Biochemist: An arginine on one of the target's helices sits among acidic and aromatic neighbours, and an antibody Fv faces it. The target is a DUF1902 domain-containing protein from Hyphomicrobiales.

Target: MSEKLRVICYQDHGVWLAQALEHDICVQADSLDDLYGRLEVAVRLESESGGLDNIAPAPAHFQRMWDKKAGSYTPMSANSDHYEMALAA

Starting Fv: VH: EVKLVESGGGLVKPGGSLKLSCAASGFTLSDYNMSWVRQTADKRLEWVASIYSDGFIVYSGSVKGRFTISRDIARNILYLQMSSLRSEDTAMYYCARRISENDDKGYWGQGTLVTVSA VL: DVVVTQTPLSLPVSLGDQASISCRSSQSAETLFGINKLEWYLQKPGQSPKLLIYKASNRASGVPDRFSGSGSGTDFTLKISRVEAEDLGVYYCFQNWLDLSTFGGGTKLEIK

Modelled complex:
Amino acid sequence: MSEKLRVICYQDHGVWLAQALEHDICVQADSLDDLYGRLEVAVRLESESGGLDNIAPAPAHFQRMWDKKAGSYTPMSANSDHYEMALAA
Amino acid sequence: EVKLVESGGGLVKPGGSLKLSCAASGFTLSDYNMSWVRQTADKRLEWVASIYSDGFIVYSGSVKGRFTISRDIARNILYLQMSSLRSEDTAMYYCARRISENDDKGYWGQGTLVTVSA
Amino acid sequence: DVVVTQTPLSLPVSLGDQASISCRSSQSAETLFGINKLEWYLQKPGQSPKLLIYKASNRASGVPDRFSGSGSGTDFTLKISRVEAEDLGVYYCFQNWLDLSTFGGGTKLEIK
């Protein structure tokens, strides 16, 4: 994987979710800190089991959430050169 | 009183299987993140597997594909099913309740010994 | 793979001395939100390990204030301001990073 995945993060009923756009991979966690780590595990497992090319893009409404994100881009602080992450409003 | 009691350890030949149990009391096991951690004779510690309160599961690379962590919520028991055992799996296996946002005190059992030897 | 190195391997002290133990990780323990998922444990002889410090610097419940943790990223330190007999044993750091979670090799705190 040579390009960064775009990832939208949001809360639903008190639970954090992270949804990648180019591949329909979604994880959930009780905190943003755990969310990022779980996303890394999920992407790595999918890459190892069959590669990401077989995973269709996320449902279209996530692209609209990306376009309307809160305008913040959370910089990666460790081991995360592969993601561009945004918080939805 | 929080208490964790491991059982099911023993002597097994390479390639064999063994199922460890951890009986939990004083708390509801599914409300907490739980781990198996092992300690070899040279006193090194190695994290083995975790199951989170929401059911999310992770394994160390050394055991992935050979070990399965699970829980019986009704009986309040954590399990570790071990298969394709190797001599390097010989260790004292501990069950641990991990810290969380509502708990800053970790708990460990006393361990159960697994010996893998020809 | 993540490598966590503790130094020293053995730390002889006299009671009342200050002790300092170093933990270095090949991969940052810091989350995107600035949380360092680094824990310290003490295993006394004949006992299972017990949590001392979590999130690099937070003392676990019931841990005396002579224990303090510091550091961030890849470099962490545990200090004991005045060693007591009950502090003797093996200290481990632990990087809590899901399937990459890794213990350090341990530091034995012992009497000179």
């Amino acid at each position: 994987m040579s390009e960064k995945l775009r990832v939208i993060c949001y809360q639903d009923h008190g639970v954090w979710l992270a949804q990648a756009l180019e591949h329909d991979i979604c994880v959930q966690a009780d905190s943003l800190d755990d969310l990022y780590g779980r996303l890394e595990v999920a992407v790595r497992l999918e890459s190892e089991s069959g590669g990401l090319d077989n995973i269709a893009p996320a449902p279209a409404h996530f692209q609209r959430m990306w376009d309307k994100k809160a305008g913040s881009y959370t910089p990666m602080s460790a081991n995360s050169d592969h993601y561009e992450m945004a918080l939805a409003a | 009183e929080v208490k964790l009691v491991e059982s099911g350890g023993g002597l097994v030949k390479p390639g064999g299987s063994l199922k460890l149990s951890c009986a939990a009391s004083g708390f509801t096991l599914s409300d907490y993140n739980m781990s198996w951690v092992r300690q070899t004779a040279d006193k090194r510690l190695e994290w083995v597997a975790s199951i989170y309160s929401d059911g999310f599961i992770v394994y160390s690379g050394s055991v992935k594909g050979r070990f399965t962590i699970s829980r019986d919520i009704a009986r309040n028991i954590l399990y570790l099913q071990m298969s394709s055992l190797r001599s390097e799996d010989t260790a004292m296996y501990y069950c641990a309740r991990r810290i969380s946002e509502n708990d800053d005190k970790g708990y460990w059992g006393q361990g159960t010994l697994v010996t893998v030897s020809a | 793979d993540v490598v966590v190195t503790q130094t020293p391997l053995s730390l002889p002290v006299s009671l009342g001395d200050q002790a300092s133990i170093s933990c270095r990780s090949s991969q940052s323990a810091e989350t995107l939100f600035g949380i360092n998922k680094l824990e310290w444990y003490l295993q006394k002889p004949g006992q299972s390990p017990k949590l001392l410090i979590y999130k690099a610097s937070n003392r676990a419940s019931g841990v005396p204030d002579r224990f303090s943790g510091s550091g961030s990223g890849t470099d962490f330190t545990l200090k004991i301001s005045r060693v007591e007999a009950e502090d003797l044993g093996v200290y481990y750091c632990f990087q809590n990073w899901l399937d990459l979670s890794t213990f350090g090799g341990g530091t034995k705190l012992e009497i000179k």

Structural biologist: Every structure and change in binding here is computed rather than measured. Numbering runs sequentially along each chain. HC and LC mark the antibody's heavy and light chains; unmarked residues are the target's.

That arginine is Arg38, which forms a salt bridge with HC Asp54 and touches HC Phe56 in CDR-H2. In CDR-L3, LC Trp97 rests on Tyr36, LC Leu98 covers Gly37, Arg38 and Val41, and LC Asp99 pairs with Arg44. In CDR-L1, LC Leu32 meets Met85 and LC Phe33 meets the target's Leu32.

Biochemist: Each variant is made from, and compared with, the best design so far. Is swapping HC tyrosine 52 to glutamate, with HC glutamate 101 to serine, harmful or helpful?

Structural biologist: Harmful, the prediction suggests. HC Tyr52 in CDR-H2 only grazes Arg38, as HC Glu101 in CDR-H3 does Ser31. Glutamate could in principle pair with arginine, but the variant has no reliable placement.

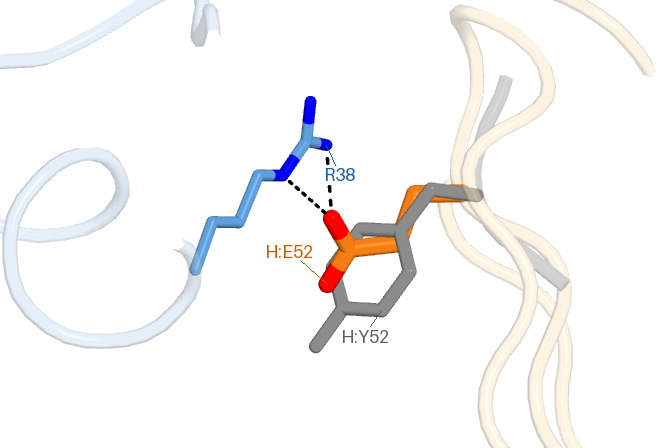
HC tyrosine 52 to glutamate near Arg38, with the old side chain gray, the new one orange and the target blue. The close-ups each come from a single predicted structure, whose polar contacts are dashed; only those that persist from model to model count as bonds in the text.

Biochemist: Is LC lysine 37 to leucine, with LC tryptophan 97 to leucine, favourable or unfavourable?

Structural biologist: Predicted unfavourable. The swaps remove a positive charge in CDR-L1 near Asp33 and the ring against Tyr36. Either might matter, and the new contacts are uncertain.

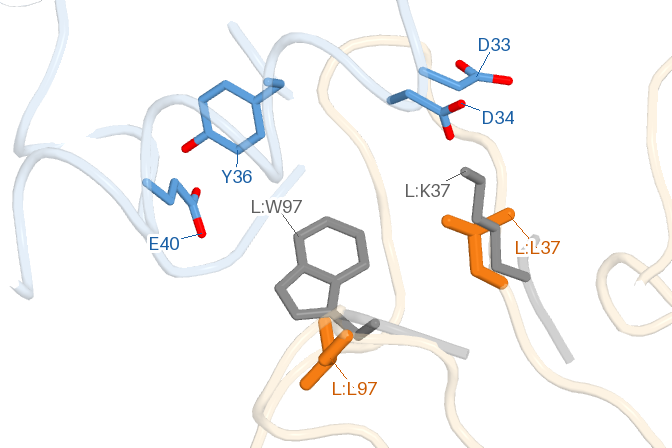
LC tryptophan 97 to leucine and LC lysine 37 to leucine, with Asp33, Tyr36 and Glu40.

Biochemist: How do HC serine 53 to tyrosine and HC phenylalanine 56 to leucine change binding?

Structural biologist: They erode it in the model, leaving no dependable pose. A bulky ring replaces a serine that brushes Asp30, while Arg38 loses an aromatic partner that plausibly suits its flat, charged tip.

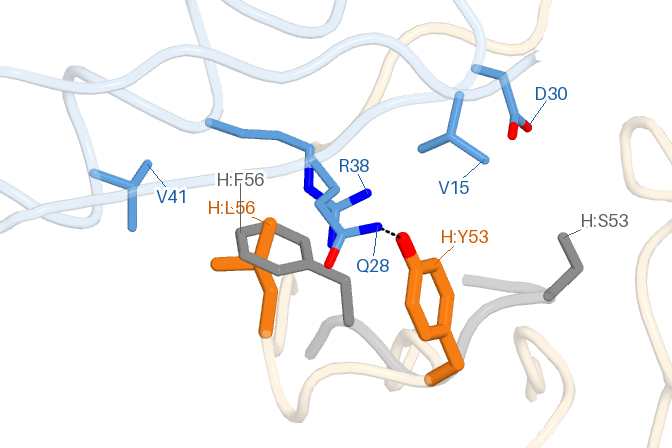
HC phenylalanine 56 to leucine and HC serine 53 to tyrosine, with Asp30, Arg38 and Val41.

Biochemist: Do HC aspartate 54 to arginine and HC phenylalanine 56 to tryptophan harm or help?

Structural biologist: They are predicted to harm. Both original residues contact Arg38, and its salt-bridge partner becomes a like charge. Repulsion is a reasonable guess, though the complex is too uncertain to show it.

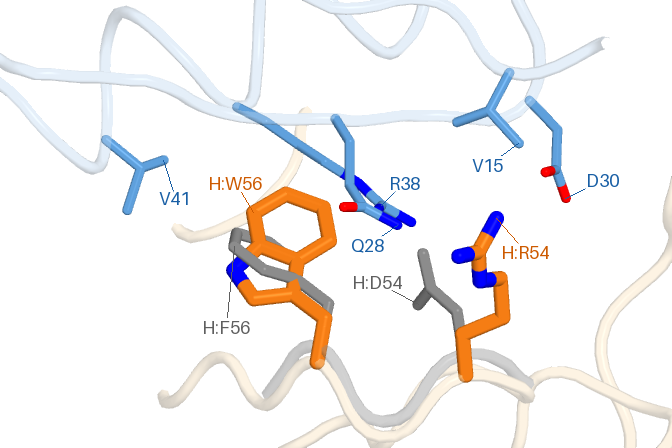
HC phenylalanine 56 to tryptophan and HC aspartate 54 to arginine, overlaid on the earlier pose beside Asp30 and Arg38.

Biochemist: Is LC serine 28 to alanine, with LC tryptophan 97 to asparagine, favourable or unfavourable?

Structural biologist: Neither; the prediction looks neutral. LC Ser28 in CDR-L1 has no stable contact to lose, whereas the ring on Tyr36 goes. The variant's pose is doubtful, so this is weak evidence that the ring is dispensable.

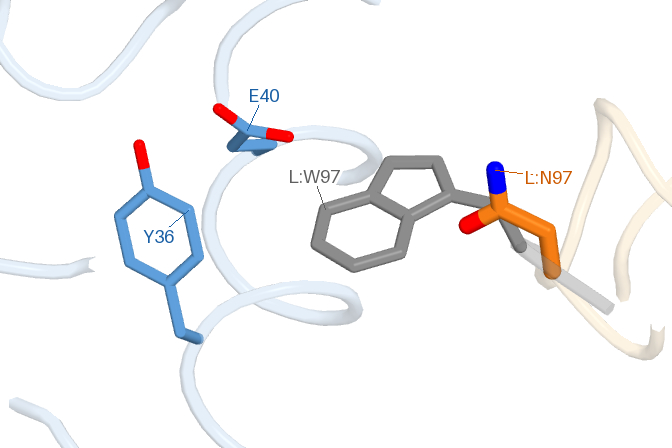
LC tryptophan 97 to asparagine, with Tyr36 and Glu40.

Biochemist: What happens with HC tyrosine 52 to phenylalanine, HC phenylalanine 56 to tryptophan and LC leucine 98 to methionine?

Structural biologist: Predicted binding stays about as it is. HC Phe52 lies against Asp34, HC Trp56 reaches Val41 as well as Arg38, and LC Met98 covers the same patch as the leucine. LC Trp97 also gains a hydrogen bond to Glu40. These conservative swaps seem tolerated together, but the extra contacts bring no clear gain, so the starting design stays.

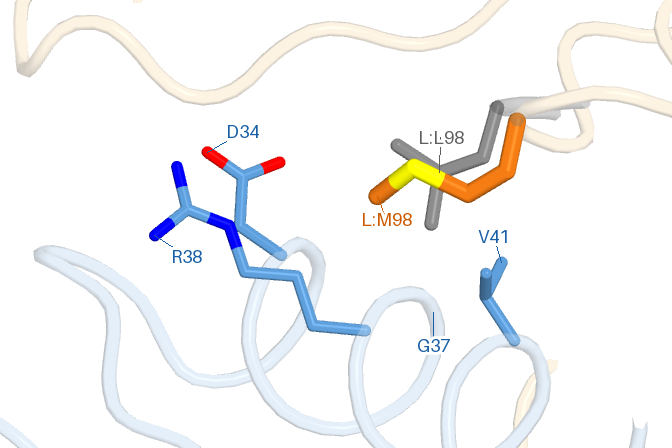
LC leucine 98 to methionine, with Asp34, Gly37, Arg38 and Val41.

Biochemist: Are HC phenylalanine 56 to aspartate, HC glutamate 101 to histidine and LC threonine 31 to lysine harmful or helpful?

Structural biologist: Harmful, by the calculation, with no clear placement. HC Glu101 only skims Ser31 and LC Thr31 in CDR-L1 has no lasting contact, so the lost ring on Arg38 is my suspect, though nothing isolates it.

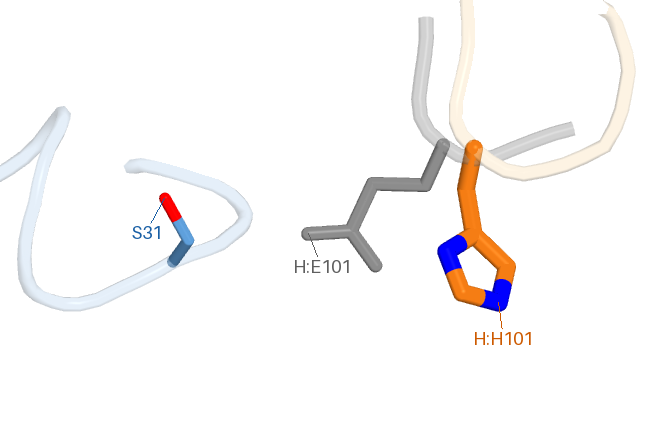
HC glutamate 101 to histidine, overlaid on the earlier pose near Ser31.

Biochemist: Are HC tyrosine 52 to leucine, HC aspartate 54 to glutamate and LC isoleucine 35 to valine favourable or unfavourable?

Structural biologist: Unfavourable, as modelled. Near Arg38 a ring disappears and the bridging acid lengthens, while a CDR-L1 side chain grazing Asp33 shrinks. Keeping the charge may not preserve a salt bridge's geometry, but no trustworthy pose emerges to check.

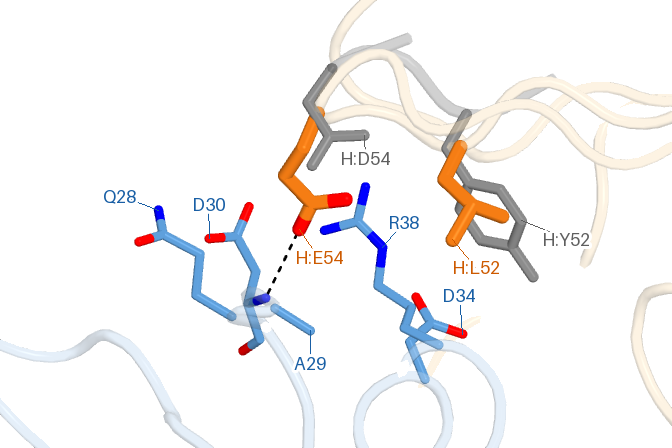
HC aspartate 54 to glutamate and HC tyrosine 52 to leucine, with Asp30, Asp34 and Arg38.

Biochemist: What do HC tyrosine 52 to lysine and LC serine 28 to arginine do?

Structural biologist: They weaken predicted binding and leave the pose unresolved. LC Ser28 has no regular partner, while HC Tyr52 borders Arg38. Glutamate, leucine and lysine there all appear in poorer variants, hinting that the ring matters more than charge.

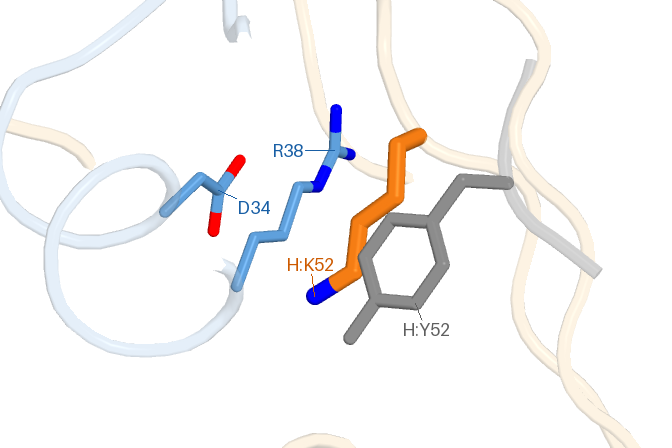
HC tyrosine 52 to lysine, with Asp34 and Arg38.

Biochemist: Is HC tyrosine 52 to glutamate harmful or helpful alongside LC glutamate 30 to arginine?

Structural biologist: Harmful, according to the model, which cannot place it firmly. LC Glu30 in CDR-L1 has no consistent contact, and the ring beside Arg38 is again missing.

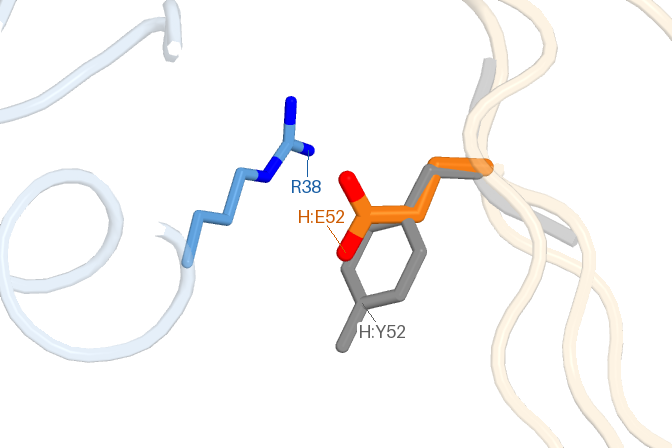
HC tyrosine 52 to glutamate, overlaid on the earlier pose near Arg38.

Biochemist: And is LC glutamate 30 to arginine favourable or unfavourable with LC tryptophan 97 to leucine?

Structural biologist: Neither; it is computed to be about neutral. The pose shifts, LC Arg30 brushes Met76, and LC Leu97 gives up the Tyr36 contact. Since both swaps are tolerated here, their earlier partners, at HC position 52 and LC position 37, become the likelier culprits.

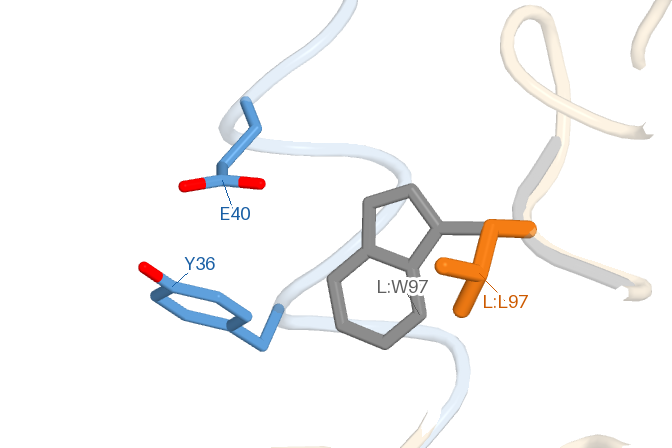
LC tryptophan 97 to leucine, with Tyr36 and Glu40.

Biochemist: How do HC phenylalanine 56 to tryptophan and LC threonine 31 to aspartate affect binding?

Structural biologist: They reduce it in the prediction, and the placement is unreliable. Tryptophan can sit on Arg38 in an earlier variant, so perhaps the new acid is unwelcome near Asp33. The threonine has no firm contact that would explain the loss.

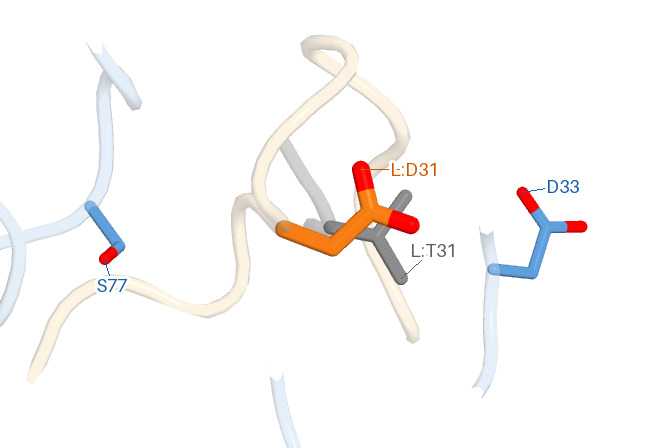
LC threonine 31 to aspartate, with Asp33 and Ser77.

Biochemist: Is HC phenylalanine 56 to tyrosine, with LC leucine 32 to tyrosine, harmful or helpful?

Structural biologist: Helpful, the model says, and this becomes the best design so far. HC Tyr56 keeps a ring on Arg38. Where LC Leu32 meets only Met85, the tyrosine also reaches Tyr36, Tyr73 and Pro75, apparently filling an aromatic, largely nonpolar recess. LC Lys37 gains a salt bridge to Asp33, and LC Leu100 settles against Arg44. The contacts point to LC Tyr32, though the swaps are not separated.

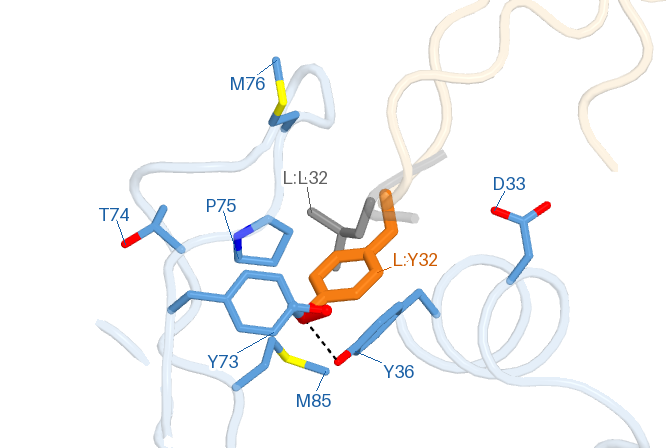
LC leucine 32 to tyrosine, with Tyr36, Tyr73, Pro75 and Met85.

Biochemist: With those tyrosines kept, are LC glutamate 30 to leucine and LC leucine 98 to methionine favourable or unfavourable?

Structural biologist: Strongly favourable in the prediction, so both carry forward. LC Glu30 by now skims Met76 and Ser77; leucine packs against both and adds a backbone hydrogen bond to Ser77. A nonpolar side chain probably suits that methionine better. LC Met98 retains Gly37, Arg38 and Val41.

Nearby, LC Thr31 moves from Asp33 to Tyr36, and LC Tyr32 gains Tyr83 and a hydrogen bond to the Met85 backbone. LC Phe33 lets go of Asp33, and LC Leu100 of Arg44. Most new contacts are in CDR-L1, but the credit belongs to the pair.

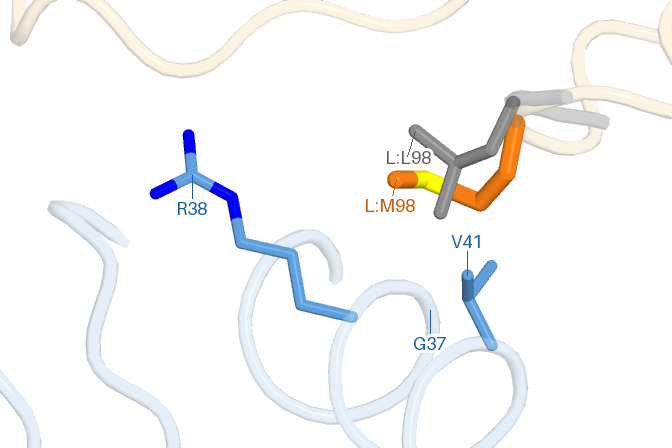
LC leucine 98 to methionine, with Gly37, Arg38 and Val41.

Biochemist: What do HC tyrosine 52 to glycine, LC phenylalanine 33 to threonine and LC isoleucine 35 to leucine do?

Structural biologist: They sharply erode predicted binding, and no convincing pose remains. In the best design so far, HC Tyr52 rests on Asp34 and Arg38, LC Phe33 on the target's Leu32, Tyr36, Tyr73 and Met85, and LC Ile35 on Asp33. Stripping out both rings probably leaves gaps that small residues cannot fill.

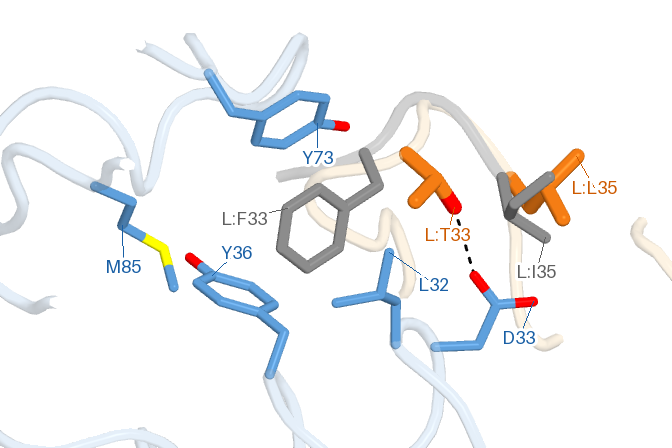
LC phenylalanine 33 to threonine and LC isoleucine 35 to leucine, with the target's Leu32, Asp33, Tyr36, Tyr73 and Met85.

Biochemist: Are HC tyrosine 52 to phenylalanine, LC isoleucine 35 to asparagine and LC tryptophan 97 to arginine harmful or helpful?

Structural biologist: Predicted helpful, and all are kept. HC Phe52 holds Asp34 and Arg38 without the hydroxyl. LC Asn35 still touches Asp33 and adds a hydrogen bond that isoleucine's side chain cannot offer. LC Arg97 trades the tryptophan's packing on Tyr36 and Glu40 for a salt bridge to Glu40. LC Thr31 also regains Asp33, and LC Met98 reaches Asp34. Giving the acids polar partners may explain the gain.

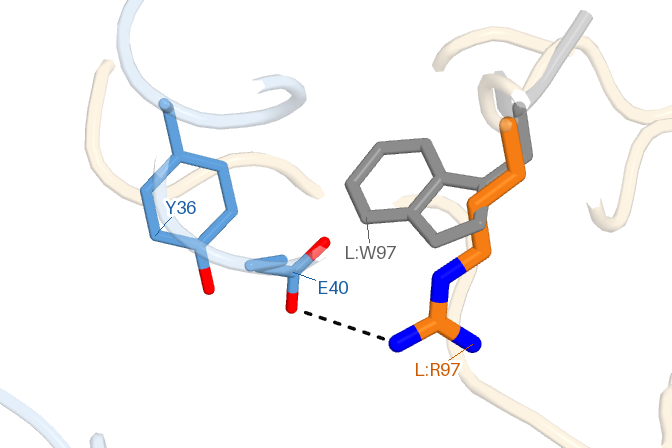
LC tryptophan 97 to arginine, with Tyr36 and Glu40.

Biochemist: Are HC aspartate 54 to asparagine, HC tyrosine 56 to leucine and LC leucine 100 to isoleucine favourable or unfavourable?

Structural biologist: Very unfavourable, as computed, with the placement left in doubt. Asparagine would relieve the like-charge approach to Asp30, but Arg38 loses both its salt bridge and a ring. That seems likelier to matter than the CDR-L3 swap, since LC Leu100 hardly reaches Arg44.

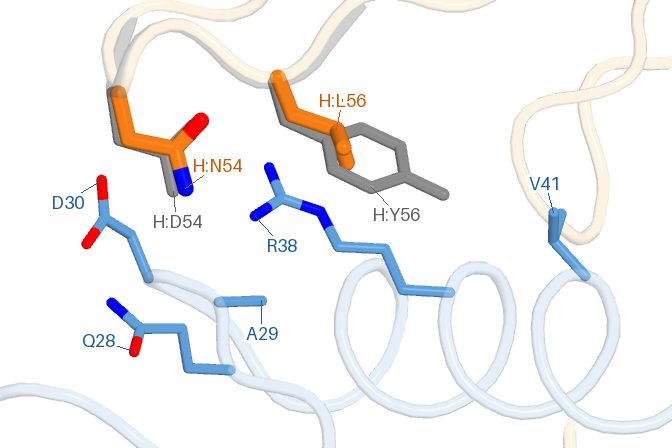
HC aspartate 54 to asparagine and HC tyrosine 56 to leucine, overlaid on the earlier pose with Asp30, Arg38 and Val41.

Biochemist: Which design comes out best overall?

Structural biologist: The one with HC Phe52 and HC Tyr56, plus LC Leu30, LC Tyr32, LC Asn35, LC Arg97 and LC Met98. Its interface is confidently modelled, and its predicted binding is far better than the starting design's.

Final Fv: VH: EVKLVESGGGLVKPGGSLKLSCAASGFTLSDYNMSWVRQTADKRLEWVASIFSDGYIVYSGSVKGRFTISRDIARNILYLQMSSLRSEDTAMYYCARRISENDDKGYWGQGTLVTVSA VL: DVVVTQTPLSLPVSLGDQASISCRSSQSALTYFGNNKLEWYLQKPGQSPKLLIYKASNRASGVPDRFSGSGSGTDFTLKISRVEAEDLGVYYCFQNRMDLSTFGGGTKLEIK

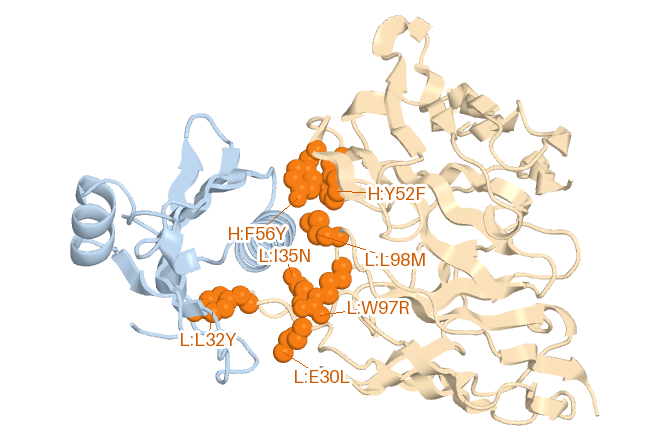
The final complex, with the target pale blue, the binder pale orange and side chains that differ from the start as orange spheres.

Biochemist: So what does this target want from a binder?

Structural biologist: Around Arg38, the predictions favour aromatic rings at HC positions 52 and 56 with aspartate at HC position 54. In CDR-L1 they favour LC Tyr32 and LC Phe33 against Tyr36, Tyr73 and Met85, with nonpolar LC Leu30 on Met76. Along the helix, they favour hydrogen bonds from LC Thr31 and LC Asn35 to Asp33, LC Arg97 opposite Glu40, LC Asp99 opposite Arg44, and a flexible nonpolar residue such as LC Met98 over Gly37 and Val41.

These preferences come from combined swaps, so each is an inference. The predictions argue against giving up the rings at HC positions 52 and 56 or LC position 33, putting a charge at LC position 31, or replacing the aspartate that pairs with Arg38.